Editing a nanobody against a Dabb family protein

The target is a Dabb family protein from Pseudomonadota, possibly one domain of a longer chain. The binder is a nanobody of 112 residues.

Target sequence: MVSKKALTLAFAAALFAQAAQADIQHIVVVKYQANTDAGTKADIAKRFLALKDVAKRDGQPYIVSITGGRAISKEGFDQQLEQAFIVTFKNAADRDYFVGKPYRNTMDPDHLALATIVEPLLHRDVDGKVTGLFVFDFNDGAER

Starting nanobody: EVQLVESGGGLVQAGGSLRLSCVASGITISDHVMAWYRQPPGNERDWVATITNKRTLYADSVKGRFTVSRDNAKNTLYLQMNSLEPEDTATYYCWDFDEDIWGQGTLVTVSS

Predicted structure:
Amino acid sequence: MVSKKALTLAFAAALFAQAAQADIQHIVVVKYQANTDAGTKADIAKRFLALKDVAKRDGQPYIVSITGGRAISKEGFDQQLEQAFIVTFKNAADRDYFVGKPYRNTMDPDHLALATIVEPLLHRDVDGKVTGLFVFDFNDGAER
Amino acid sequence: EVQLVESGGGLVQAGGSLRLSCVASGITISDHVMAWYRQPPGNERDWVATITNKRTLYADSVKGRFTVSRDNAKNTLYLQMNSLEPEDTATYYCWDFDEDIWGQGTLVTVSS
Repeated sequence: MVSKKALTLAFAAALFAQAAQADIQHIVVVKYQANTDAGTKADIAKRFLALKDVAKRDGQPYIVSITGGRAISKEGFDQQLEQAFIVTFKNAADRDYFVGKPYRNTMDPDHLALATIVEPLLHRDVDGKVTGLFVFDFNDGAER
Repeated sequence: EVQLVESGGGLVQAGGSLRLSCVASGITISDHVMAWYRQPPGNERDWVATITNKRTLYADSVKGRFTVSRDNAKNTLYLQMNSLEPEDTATYYCWDFDEDIWGQGTLVTVSS
């Protein structure tokens, strides 16, 4: 017969496991066109980090955190990408609102305004294809 | 044929004002994200202003002096430029974010 204390502990452990269900990490890494001014890159970083406090969904903040910075690795494996941001969301619906799924015009308007600054400055190949943007999403903690 | 055509540029003395227009044809821009860029002589294009259905956003160098707006009945984007300075001298371009289409540009020259 399982004691009430043992059952309570098992139930509490299950609740903690559910409460630890992963946030979504949304990684954005960019490389700018040649001769993009360093001040412009710094301004973009400032504006991107400010989205944590400025961006709202239904009048409420929804971004858990944003971190970011310039590339500093000397290992030679960063594909010469220059600037990275990690945006944390509590669920897929908030991530989808941020990125504009299913359609771009449904994107968070503060993020969309910033995207209009960034997109024309992204590195492109000779055919005009964007090569200076890397985006990668994962559930936080799912593979510890 | 999808086109964006800017107009309203010209020579103006410092402290003066101009209003630029960007008329769209072949598309309806009323729900598009639109932007103004400028290219100073010998330099890269710089972001100036963005308009969405909900917001306007400005570069720090123009904030308080420039106003972006649109008139959906005329399918036209505007940039009102006040308190112009010599460093505002540039070719001004409108850009449709949704279509990734640029206008041909209109030259603004601000003399001291």

The site centres on a helical stretch of the target, from Pro109 to Pro120, which the starting nanobody meets with CDR and framework residues. Numbering runs sequentially along each chain, without an antibody scheme. All structures and binding effects here are computed, and none is measured. Each variant edits the reference, the best design so far, and is compared with it.

1. What happens with alanine in place of Thr50 and asparagine in place of Thr52, both in CDR2? The variant is predicted to bind worse. Thr50 lies against the target's Ala113 and Thr116 and hydrogen-bonds to the latter, while Thr52 only grazes Pro109. Alanine cannot make that bond, but the variant has no reliable pose, and neither edit can be singled out. The starting design remains the reference.

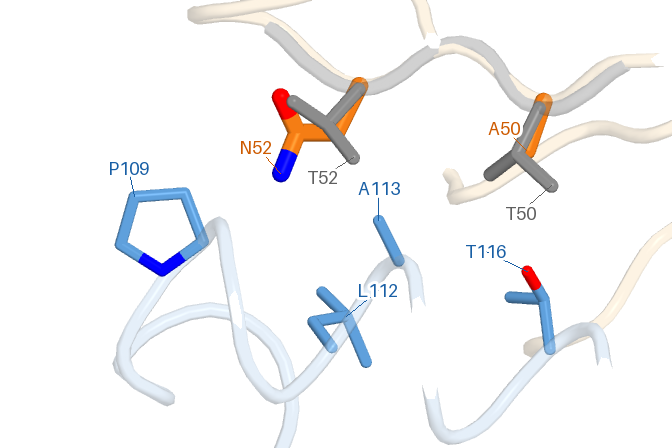
Ala50 and Asn52 near the target's Pro109, Leu112, Ala113 and Thr116, with old side chains gray, new ones orange and target residues blue. These views use one predicted model apiece and draw its polar contacts as dashes; a bond that most other predictions lack is treated as absent in the text.

2. Suppose asparagine in place of Thr52 comes instead with alanine in place of Val33, in CDR1? Predicted affinity rises sharply. The nanobody shifts, and position 33 trades the target's Leu112 for Arg104. Asn52 hydrogen-bonds to the backbone of the target's Arg104, Asn105 and Met107, a loop just before the helix. The binder's Ser30 and Asp31 also reach this loop, while Trp47 and Trp95 lose some helix contacts. The smaller alanine may let the amide get close enough, though the credit belongs to the pair. This becomes the reference.

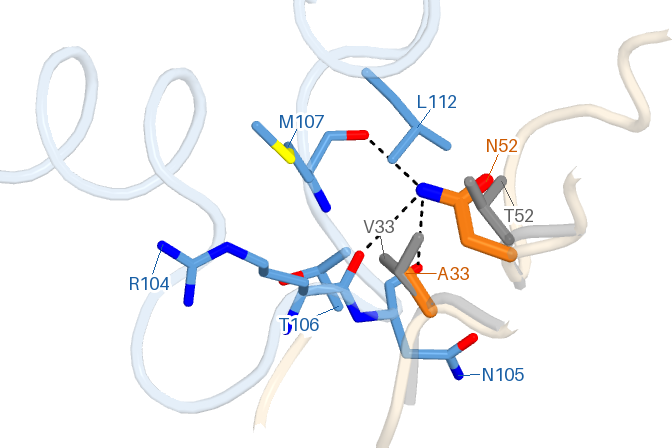
Ala33 and Asn52 with the target's Arg104, Asn105, Thr106, Met107 and Leu112.

3. How does methionine fare in place of Ala33? The modelled interaction gets much weaker. Alanine sits against the target's Arg104, and with methionine no dependable pose emerges. There is probably too little room for a long side chain, so Ala33 stays.

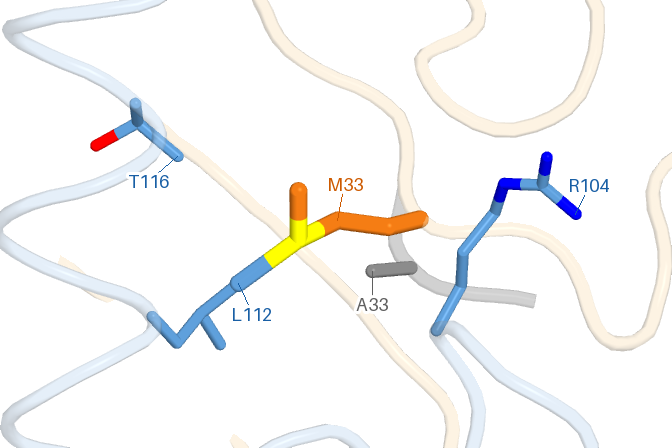
Met33 near the target's Arg104, Leu112 and Thr116.

4. What about tyrosine in place of Lys54 in CDR2, with glutamate in place of Phe97 in CDR3? This is a far poorer predicted binder, with no clear placement. Lys54 rests on the target's Tyr97, Thr106 and Pro109, and the binder's Phe97 covers Arg104, Met107, Leu112 and Ala115. A carboxylate plausibly suits that largely greasy patch badly, but the tyrosine may contribute too. Both edits are dropped.

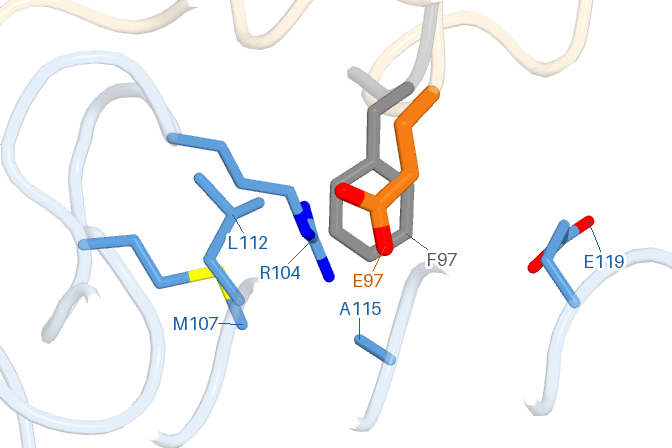
Glu97 near the target's Arg104, Met107, Leu112, Ala115 and Glu119.

5. What does leucine do in place of Asp98, in CDR3? It is predicted to be strongly deleterious. Aspartate lies against the target's Arg104 and hydrogen-bonds to its backbone. Leucine is similar in size but cannot make that bond, which may be why the pose becomes uncertain. Asp98 stays.

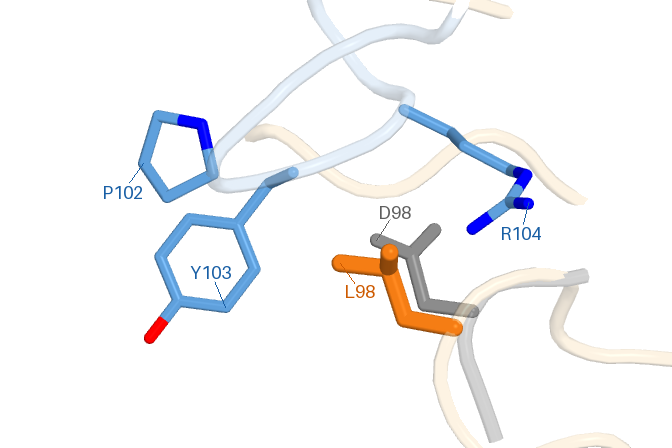
Leu98 near the target's Pro102, Tyr103 and Arg104.

6. And histidine in place of Asn53, in CDR2? The edit is predicted to be about neutral. Both residues touch the target's Asn105 and bond to it through their own backbone, which likely explains the tolerance. Elsewhere, the binder's Lys54, Arg55 and Phe97 gain hydrogen bonds, while Asp31 and Tyr37 each lose one. The reference is unchanged.

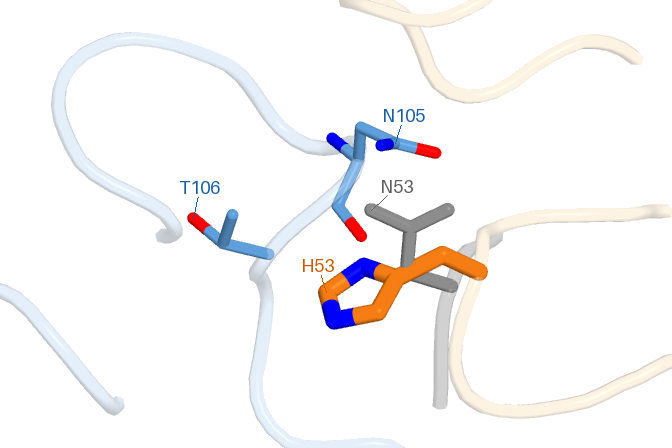
His53 with the target's Asn105 and Thr106.

7. What follows from aspartate in place of Asn52? Predicted affinity falls steeply. The three bonds to the target's loop backbone vanish, and aspartate holds no lasting contact. The pose moves, and the binder's Ser30 and Asp31 lose their hold on the loop. The two side chains share a shape, but only asparagine has an NH2 to donate to backbone carbonyls, so that group appears essential. Asn52 stays.

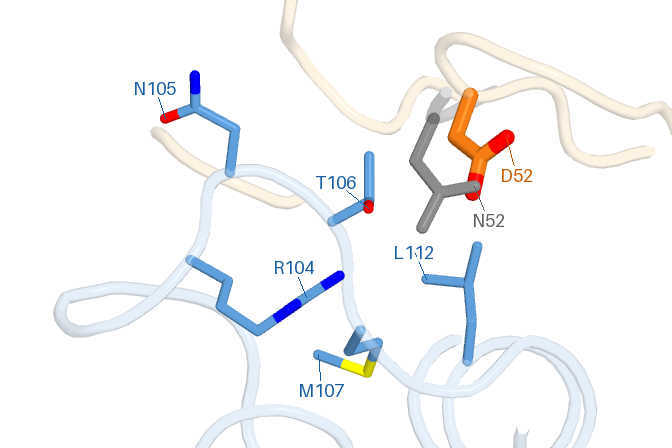
Asp52 and the target's Arg104, Asn105, Thr106, Met107 and Leu112.

8. Within CDR3, what comes of leucine in place of Phe97 and glutamate in place of Asp100? The modelled interaction gets weaker. Leucine touches the target's Thr116 and bonds through its backbone to Arg104, but gives up the ring's broad packing. Asp100 has a salt bridge to the target's Arg124 and sits close to the like-charged Glu119; glutamate has neither contact and only brushes Arg104 and Val130. Lost ring packing is a reasonable suspect, though the edits are not separated. Neither is kept.

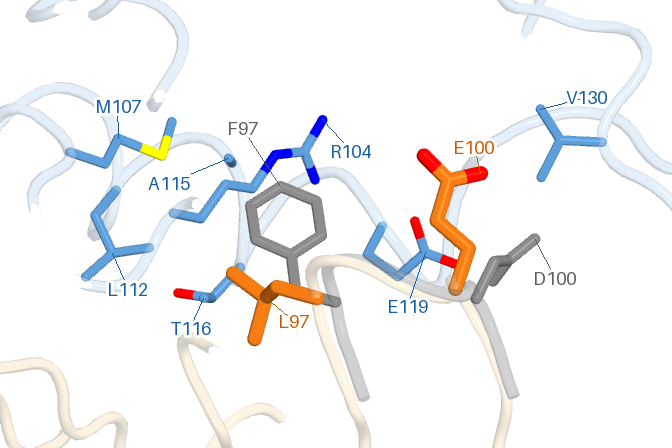
Leu97 and Glu100 with the target's Arg104, Met107, Leu112, Ala115, Thr116, Glu119 and Val130.

9. How about tryptophan in place of Asp98? The variant is predicted to bind much worse, and its position is unresolved. Like leucine, tryptophan removes the carboxylate that bonds to the target's Arg104 backbone, and extra surface apparently cannot compensate. The reference stands.

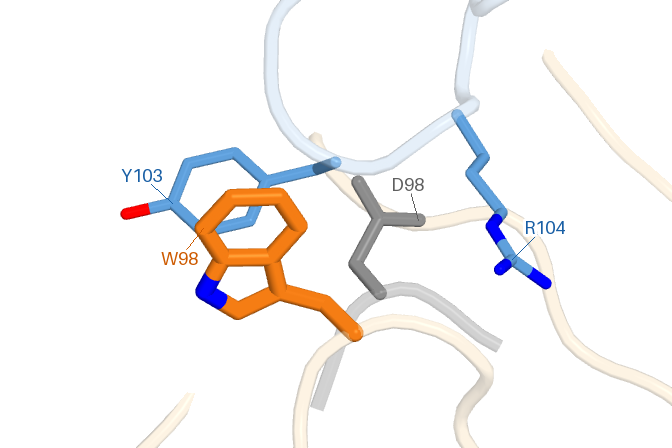
Trp98 near the target's Tyr103 and Arg104.

10. What if CDR3 takes tyrosine in place of Trp95 and arginine in place of Asp98? The pair is predicted to be highly deleterious, leaving no trustworthy pose. Trp95 rests against the target's Glu119. Arginine removes the same carboxylate again and would put a positive charge beside the target's Arg104. That could suffice, so little can be said about the tyrosine. Both are discarded.

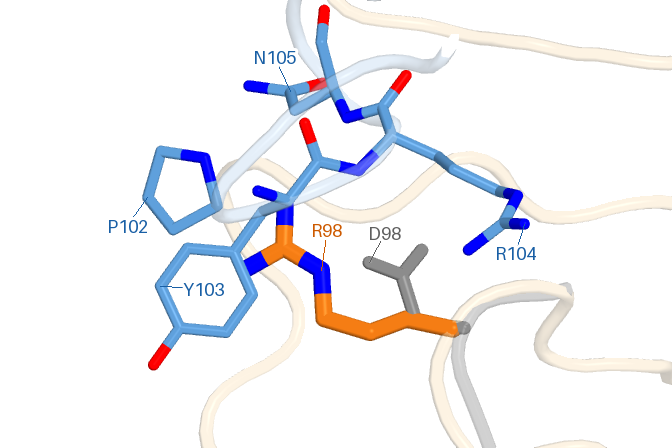
Arg98 near the target's Pro102, Tyr103, Arg104 and Asn105.

11. Where does serine in place of Asn53 lead? It gives a better predicted binder. Serine keeps the existing contacts with the target's Asn105 and adds a hydrogen bond from its hydroxyl to that residue's backbone. The binder's Arg55 and Phe97 also gain bonds, but they do so with histidine too, so the hydroxyl is the likelier cause. Ser53 joins the reference.

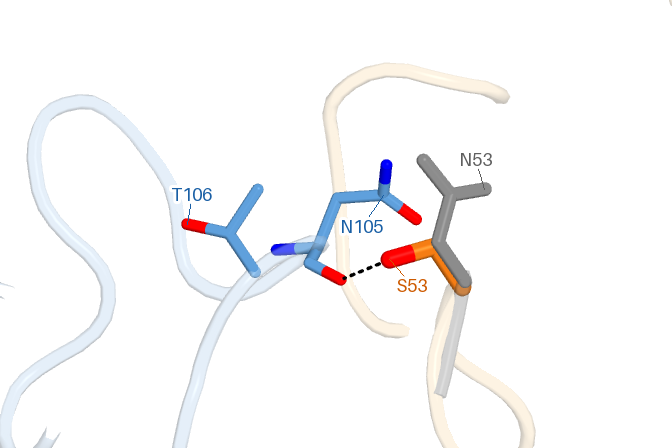
Ser53 with the target's Asn105 and Thr106.

12. With Ser53 present, what does methionine do in place of Ala33? Predicted affinity again falls a long way. Alanine's snug contact with the target's Arg104 gives way to an undefined pose, reinforcing the inference that space is tight. Ala33 is retained.

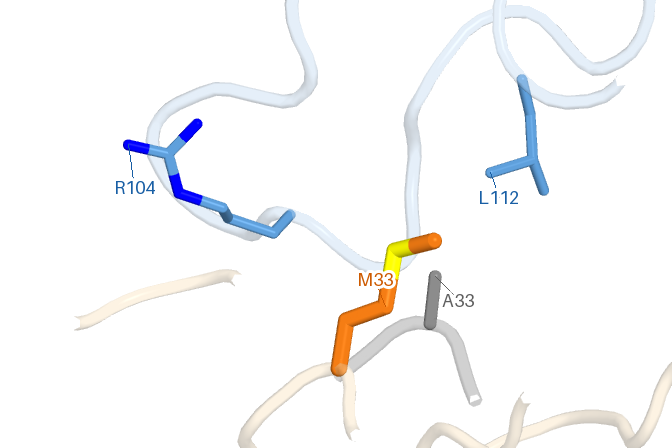
Met33 near the target's Arg104 and Leu112.

13. What results from alanine in place of Thr50 together with asparagine in place of Asp100? The modelled interaction gets stronger. Position 50 loses its packing on the target's Leu112 and its hydrogen bond to Thr116, and position 100 loses its salt bridge to Arg124. The binder's Ala33 now reaches Leu112, but the contacts, mostly losses, do not explain the gain. Ala50 and Asn52 thus coexist here despite the first variant's result, so context seems to matter. Both edits enter the reference.

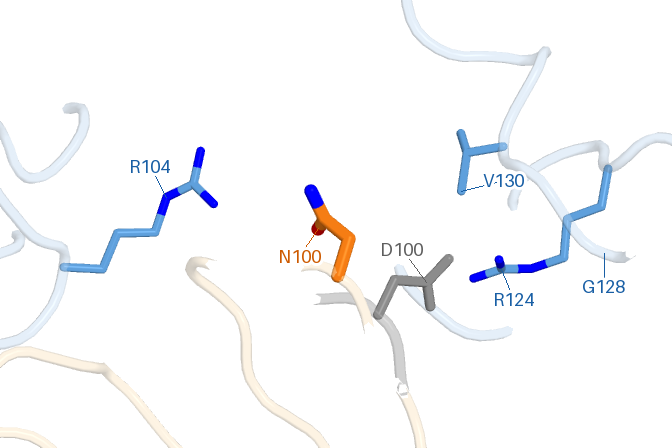
Asn100 and the target's Arg104, Arg124, Gly128 and Val130.

14. What of isoleucine in place of Leu57, in CDR2? The edit is predicted to be beneficial. Both side chains lie on the target's Leu112 and Ala113, and the binder's Ala50 now settles against Thr116. With the partners of position 57 unchanged, the branching of isoleucine may simply fit the helix more closely. Ile57 is carried forward.

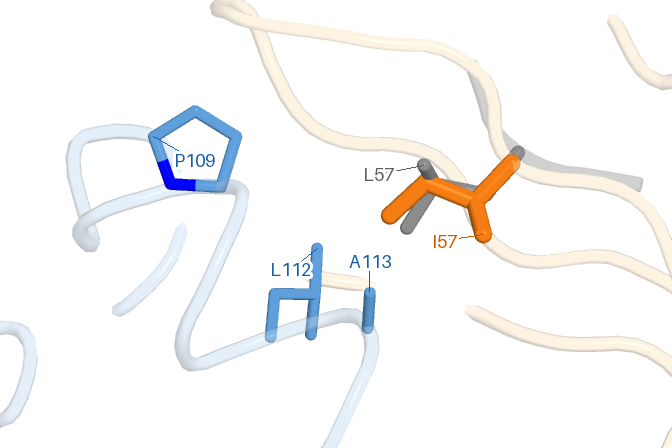
Ile57 with the target's Pro109, Leu112 and Ala113.

15. And asparagine in place of Asp31, in CDR1? The variant is predicted to bind far worse and lacks a convincing pose. Asp31 leans on the target's Tyr103 and makes a backbone-to-backbone bond with Asn105. Asparagine could in principle do both, so the contacts leave the loss unexplained. Asp31 stays.

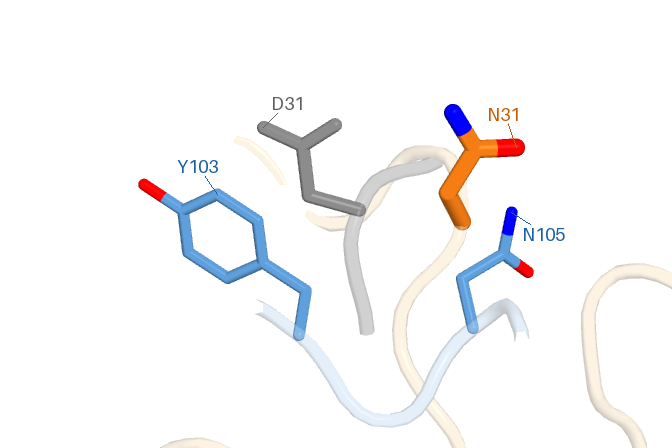
Asn31 near the target's Tyr103 and Asn105.

The best design is variant 14, carrying Ala33, Ala50, Asn52, Ser53, Ile57 and Asn100. It is a far better predicted binder than the start, and its interface is modelled with confidence.

Final nanobody: EVQLVESGGGLVQAGGSLRLSCVASGITISDHAMAWYRQPPGNERDWVAAINSKRTIYADSVKGRFTVSRDNAKNTLYLQMNSLEPEDTATYYCWDFDENIWGQGTLVTVSS

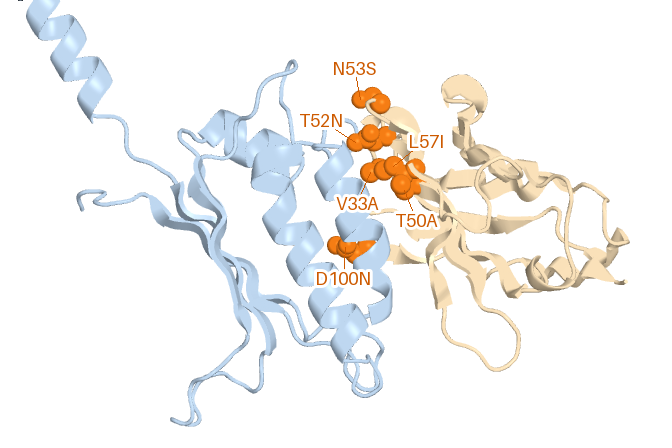
The final complex, with the target pale blue, the binder pale orange and side chains that differ from the start as orange spheres.

What does this target want? The predictions favor a binder that grips both the loop from Tyr103 to Met107 and the helix after it. On the loop they favor short polar side chains that bond to the target's backbone: the binder's Asn52, Ser53 and Asp98. Asp31 lies alongside, and position 33 does best small.

On the helix they favor nonpolar packing, with the binder's Ile57 on Leu112 and Ala113, and Phe97 on Leu112, Ala115 and Thr116. The binder's Tyr37 and Trp47 add framework contacts and Arg55 pairs with the target's Asp110, though none of these three is tested by an edit. Ala50 and Asn100 are supported only as a pair.

The predictions argue against bulk at binder position 33, a negative charge at 52, and removing the carboxylate at 31 or 98. Replacing the ring at 97 also looks risky, although it is only ever tried alongside another edit.